# Substitutions in a minibinder against NADH dehydrogenase subunit E

The site on this alphaproteobacterial NADH dehydrogenase subunit E mixes exposed hydrophobic side chains with charged ones, mostly on helices. A binder has to cover the nonpolar surface while compensating the polar groups it takes out of water.

Target sequence: MRVILSFVLSLGLGASGGVASASAGSLAQEADINQGLFYMAVADEIRKRCGDISPRVFTALAYMRALKDEAQSRGYTEDEIEAYISDKDEKRKIRGRSDDYIRSQGAMPNDEPSLCDLGRAEIAKQSPIGKFLKAK

Starting binder, 87 residues: SEKEKKEKGKEIFLKFIEEQSEANPDGSLNLEEFEKLAKELKKVLKGIKKFEKIFEEYEKAAEKAEDKDELASAAYDFLMKVFLLLL

Modelled complex:
Amino acid sequence: MRVILSFVLSLGLGASGGVASASAGSLAQEADINQGLFYMAVADEIRKRCGDISPRVFTALAYMRALKDEAQSRGYTEDEIEAYISDKDEKRKIRGRSDDYIRSQGAMPNDEPSLCDLGRAEIAKQSPIGKFLKAK
Amino acid sequence: SEKEKKEKGKEIFLKFIEEQSEANPDGSLNLEEFEKLAKELKKVLKGIKKFEKIFEEYEKAAEKAEDKDELASAAYDFLMKVFLLLL
Repeated sequence: MRVILSFVLSLGLGASGGVASASAGSLAQEADINQGLFYMAVADEIRKRCGDISPRVFTALAYMRALKDEAQSRGYTEDEIEAYISDKDEKRKIRGRSDDYIRSQGAMPNDEPSLCDLGRAEIAKQSPIGKFLKAK
Repeated sequence: SEKEKKEKGKEIFLKFIEEQSEANPDGSLNLEEFEKLAKELKKVLKGIKKFEKIFEEYEKAAEKAEDKDELASAAYDFLMKVFLLLL
């Protein structure tokens, strides 16, 4: 998605119910922003299930602000960003990607022992996920 | 107005983030300072249903929490939800 000018055309045509032309940018198609949301989703799953791991609260808030600022710099409004983050279908997609990652690492979603092992591994290698976490 | 309440809440929230990140560079949450924030936000944002729902959710989780870790988890959820509505 290189050209923001198509965004204006999308807005003008949105009421007409889906013109066949290339869509203006949408948050679902912003791969790097969604990768950031994915990292946060995996970290959130780990901290919720593993009692030995806690979130780095201010790292997480600063990162979320940076993602929001980046989305706004690309032309998305606060309302569009809020709607995207709150969208049930989009949240399900990110959760599915998070679950797939967890399984790919030999862990199981909703399983405390394996999520604790994953969390410790992510912290030890200072991964994009591990940066949101600390061992108690 | 609701807009004015949200703007004041934003100022309070951002001040908390700035002060606590300087005081706690490891990213840990000071629960005493968090409770002061939550009380102040509840006063300022009174009457806005989405925020009152978040306050109720926190209060229920805090009442049920059996230790500081469960309380900190509830506080983290509060902060993330409030951020989404204010910032």

All structures and outcomes here are computed predictions, and none is measured in a laboratory.

In the starting model, binder helix 4 lies across target residues including Arg47, Val57, Leu61 and Met64. Helix 1 covers target Phe58, and the following loop meets the target backbone at Val57. Each mutant is made from the running best, initially this design, and compared with it.

## Leu87Trp

In the Leu87Trp mutant, the binder's predicted hold on the target is weaker. Either terminal residue hydrogen-bonds through its backbone to target Lys68, so the bulky indole adds no contact. Elsewhere, binder Ser21 loses its packing against target Phe58.

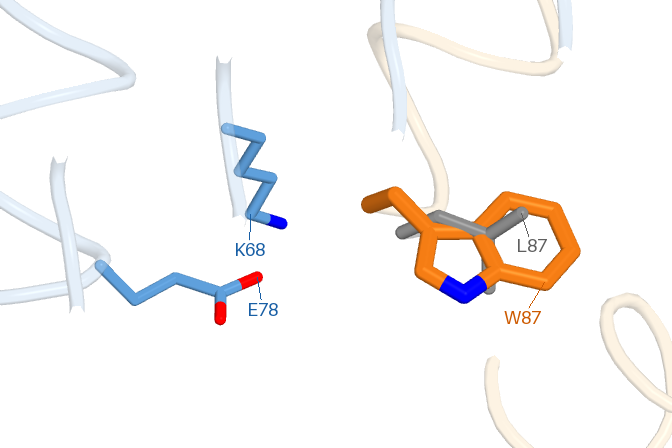
Leu87Trp is shown with the old side chain gray, the new one orange, and target Lys68 and Glu78 blue. In every panel, a dashed line is a polar contact in that particular model; the text counts only contacts that most of the models share.

## Tyr76Phe

Tyr76Phe appears to impair modelled binding. Both rings, on helix 4, rest against target Arg47, Pro55, Val57 and Ala60. The hydroxyl may suit this partly polar patch, although the ring's contacts do not explain the loss.

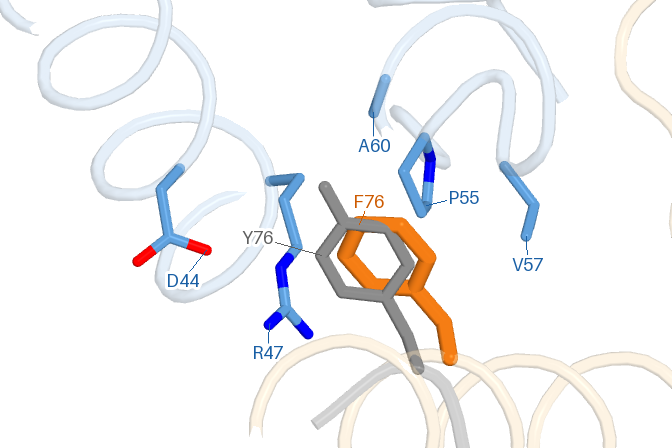
Tyr76Phe is shown with target Arg47, Pro55, Val57 and Ala60.

## Gly27Asp

If Gly27Asp is engineered into this binder, the target is expected to find it a far tighter partner. The loop glycine offers only a backbone hydrogen bond to target Val57. Aspartate keeps it, packs against target Arg56 and Phe58, and hydrogen-bonds to Thr59 and the backbone from Val57 through Thr59.

These target residues begin a helix, where backbone NH groups typically lack partners, so the carboxylate plausibly caps it. This mutant becomes the running best.

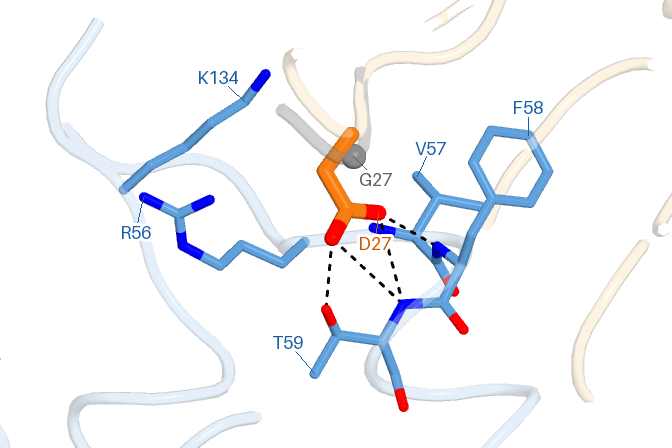
Gly27Asp is shown with target Arg56, Val57, Phe58 and Thr59.

## Asp26Leu and Leu87Phe

With Asp26Leu and Leu87Phe, the design is predicted to bind less strongly. Binder loop residue 26 trades a backbone hydrogen bond to target Lys134 for glancing contact, while residue 87 keeps its bond to target Lys68. Neither new side chain finds much to cover, and either could be responsible.

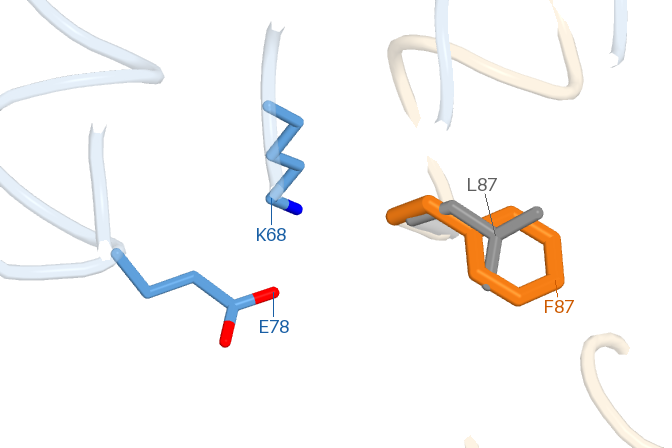
Leu87Phe is shown with target Lys68 and Glu78.

## Phe13Met and Leu14Asp

Once Phe13Met and Leu14Asp are introduced, computed binding is about the same. On helix 1, residue 13 loses a marginal contact with target Leu61, and residue 14 goes from grazing target Arg65 to forming a salt bridge. Exposed charge pairs compete with water and may add little, or the substitutions may offset each other.

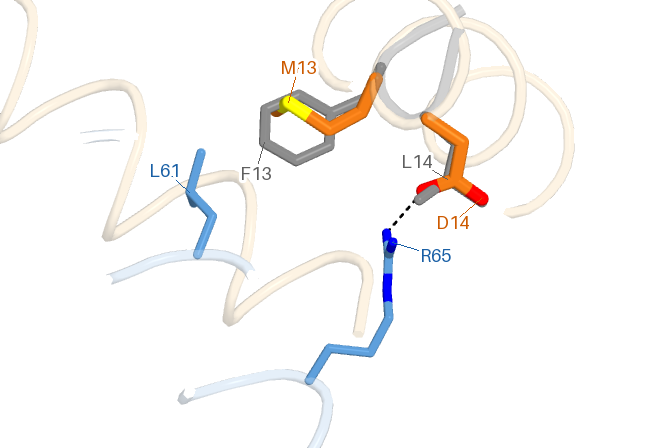
Phe13Met and Leu14Asp are shown with target Leu61 and Arg65.

## Gln20His and Leu79Gln

The binder bearing Gln20His and Leu79Gln is predicted to engage the target less tightly than the running best does. Residue 20, on helix 1, still lies against target Phe58, and residue 79, on helix 4, still skims target Val57 and Leu61. These contacts leave the decline unexplained.

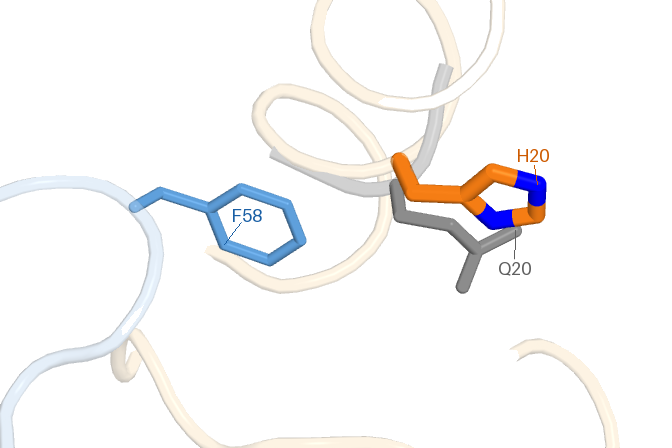
Gln20His is shown with target Phe58.

## Leu84Thr

In the Leu84Thr mutant, the binder's modelled hold is essentially unchanged. Leucine, late in helix 4, packs against target Met64 and Ile85, whereas threonine only brushes them. That packing seems to contribute little.

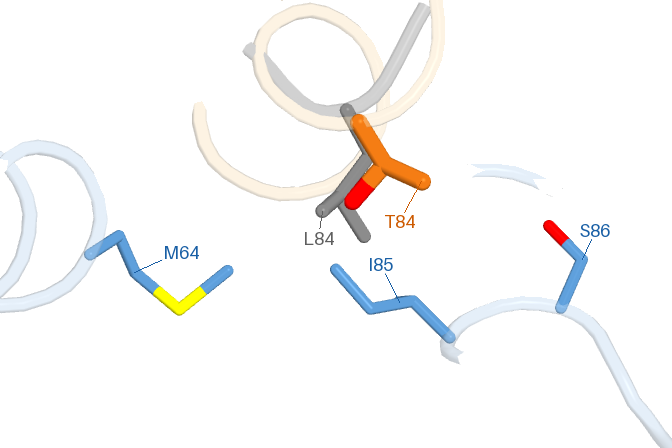
Leu84Thr is shown with target Met64, Ile85 and Ser86.

## Leu84Ala

Leu84Ala appears to have little effect on predicted binding. Alanine keeps contact with target Ile85 but loses Met64, again suggesting that bulk is dispensable here. A salt bridge also appears between binder Lys10 and target Glu78.

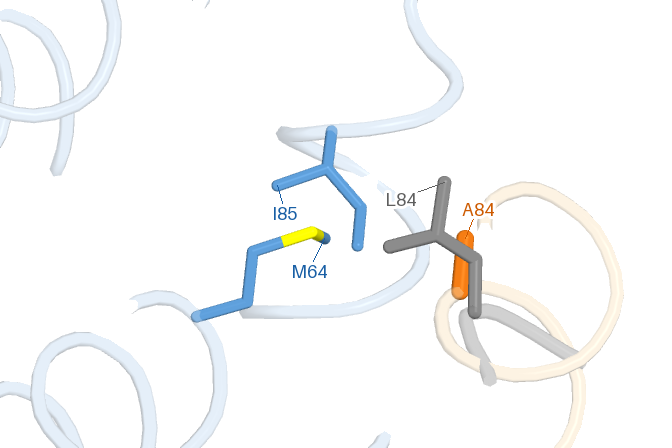
Leu84Ala is shown with target Met64 and Ile85.

## Leu79Lys

Leu79Lys is expected to make the binder a far looser partner. Lysine presses against target Val57, which leucine only grazes, and binder Asp27 loses its backbone-to-backbone bond with Val57 and its bonds to target Thr59. A charge beside this nonpolar residue probably disturbs the neighboring helix cap.

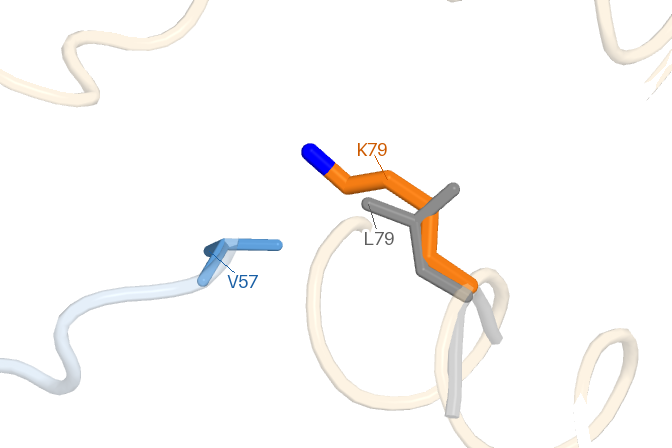
Leu79Lys is shown with target Val57.

## Tyr76Gln

With Tyr76Gln, the design is predicted to bind far less strongly. Glutamine retains target Pro55 and Val57 but gives up Arg47 and Ala60, and binder Asp27 loses its backbone pairing with target Val57. A flexible amide apparently cannot replace the broad ring.

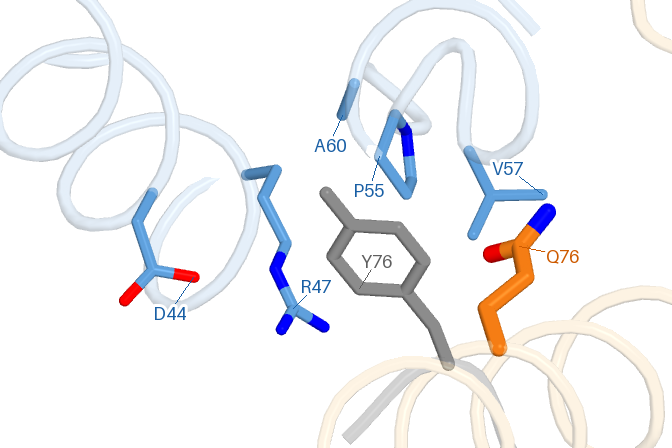
Tyr76Gln is shown with target Arg47, Pro55, Val57 and Ala60.

## Tyr76Leu

Once Tyr76Leu is introduced, the design becomes a much weaker binder in the model. Leucine reaches target Arg47, Pro55 and Val57 but not Ala60, and binder Met80 loses target Ala60 and Leu61. Hydrophobicity alone seems insufficient: together, the replacements at position 76 suggest that both ring and hydroxyl matter.

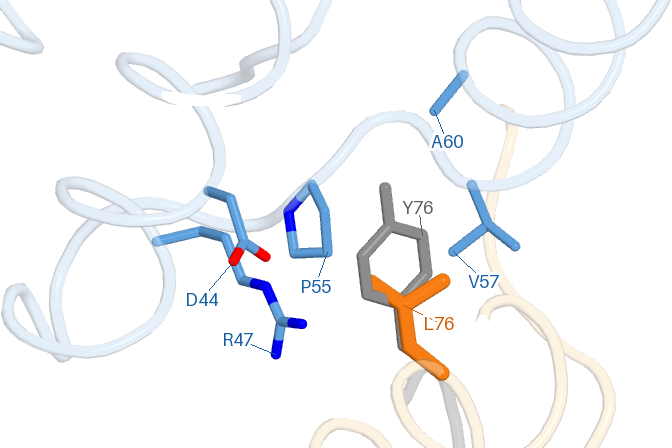
Tyr76Leu is shown with target Arg47, Pro55, Val57 and Ala60.

## Met80Arg

The binder bearing Met80Arg is computed to engage the target about as tightly as the running best does. Methionine, on helix 4, covers target Ala60, Leu61 and Met64. Arginine keeps Met64 and forms a salt bridge with target Asp44, but approaches the like-charged Arg47. Gains and losses may cancel.

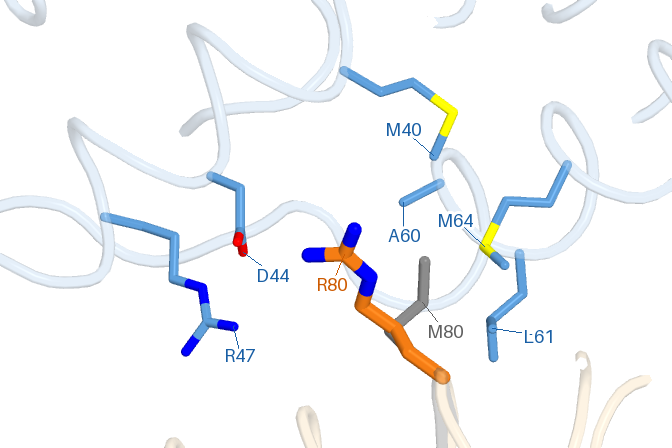
Met80Arg is shown with target Asp44, Arg47, Ala60, Leu61 and Met64.

## Leu14Glu and Phe83Leu

In the mutant with Leu14Glu and Phe83Leu, the binder's predicted hold is stronger. Glutamate turns a marginal contact with target Arg65 into a salt bridge, and leucine on helix 4 preserves phenylalanine's contacts with target Leu61, Met64 and Arg65.

Nearby, binder Leu79 gains packing against target Leu61 as binder Ile17 loses it, and binder Met80 reaches target Met40. Charge pairing or repacking could explain the gain, but neither substitution is tested alone. Both join Gly27Asp in the running best.

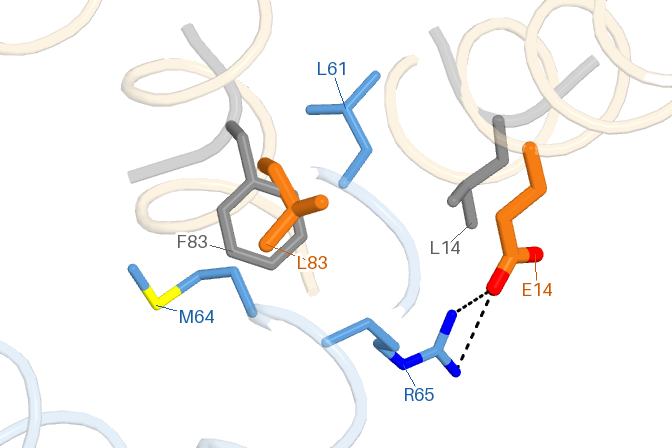
Leu14Glu and Phe83Leu are shown with target Leu61, Met64 and Arg65.

## Lys39Ala and Leu84Val

Lys39Ala with Leu84Val appears to leave modelled binding about the same. Binder residue 39, on helix 2, has no stable target contact in either form. Valine preserves leucine's packing against target Met64 and Ile85 and its backbone bond to Lys68.

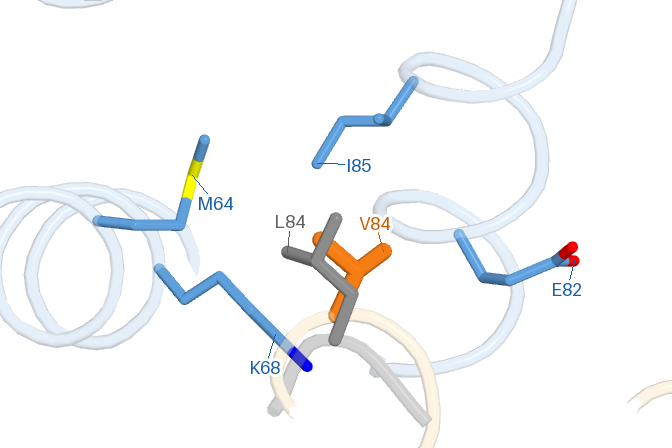
Leu84Val is shown with target Met64, Lys68 and Ile85.

## Lys50Arg and Asp77Glu

If Lys50Arg and Asp77Glu are engineered in, the target is expected to find the binder a largely unchanged partner. Residue 50, on helix 3, loses its salt bridge with target Glu82. Residue 77, on helix 4, keeps its bridge to target Arg47 and no longer crowds the like-charged Asp44, which may compensate.

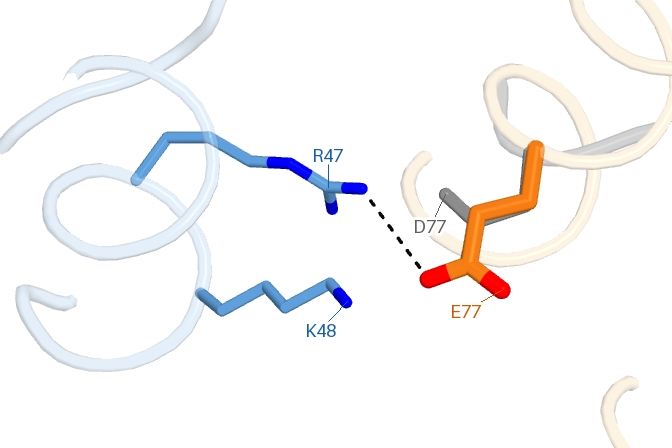
Asp77Glu is shown with target Arg47 and Lys48.

## Leu71Lys

With Leu71Lys, the design is predicted to bind about as strongly. Neither side chain at this helix 4 position makes lasting contact with the target, which probably explains the tolerance.

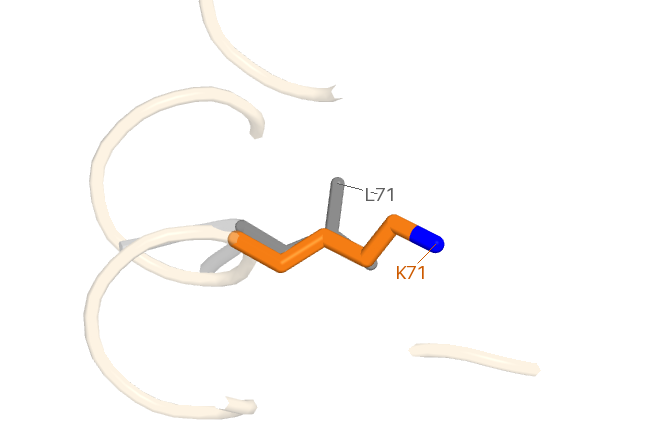
Leu71Lys is shown with no target residue close enough to draw.

## The final design

The overall best carries Leu14Glu, Gly27Asp and Phe83Leu. Its interface is modelled with confidence, and its predicted binding is far better than that of the starting design.

Final sequence: SEKEKKEKGKEIFEKFIEEQSEANPDDSLNLEEFEKLAKELKKVLKGIKKFEKIFEEYEKAAEKAEDKDELASAAYDFLMKVLLLLL

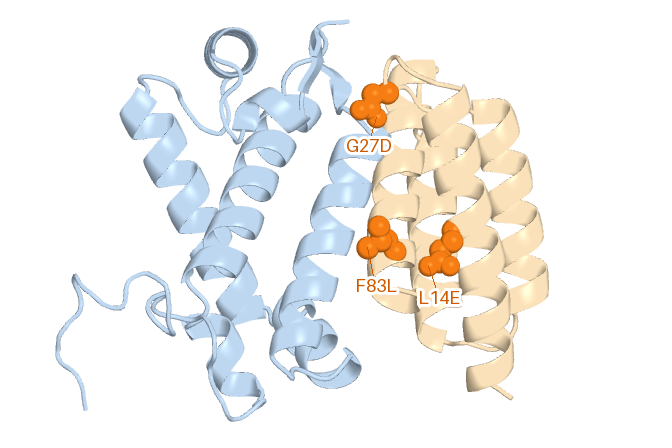
The final complex is shown with the target pale blue, the binder pale orange, and the side chains from Leu14Glu, Gly27Asp and Phe83Leu as orange spheres.

## What this target wants from a binder

The predictions favor aspartate at binder position 27, bonded to the start of the target helix at Val57 to Thr59, and tyrosine at 76, against target Arg47, Pro55, Val57 and Ala60. They also favor glutamate at 14 combined with leucine at 83, near target Arg65 and Leu61. Binder position 80 accepts methionine or arginine, and 84 tolerates smaller side chains.

They disfavor replacing binder Tyr76, even with phenylalanine, and placing lysine at 79 or tryptophan at 87, where leucine fares better. Glutamine at 79 and phenylalanine at 87 are also suspect, as are Gln20His and Asp26Leu, although each appears only in a double mutant.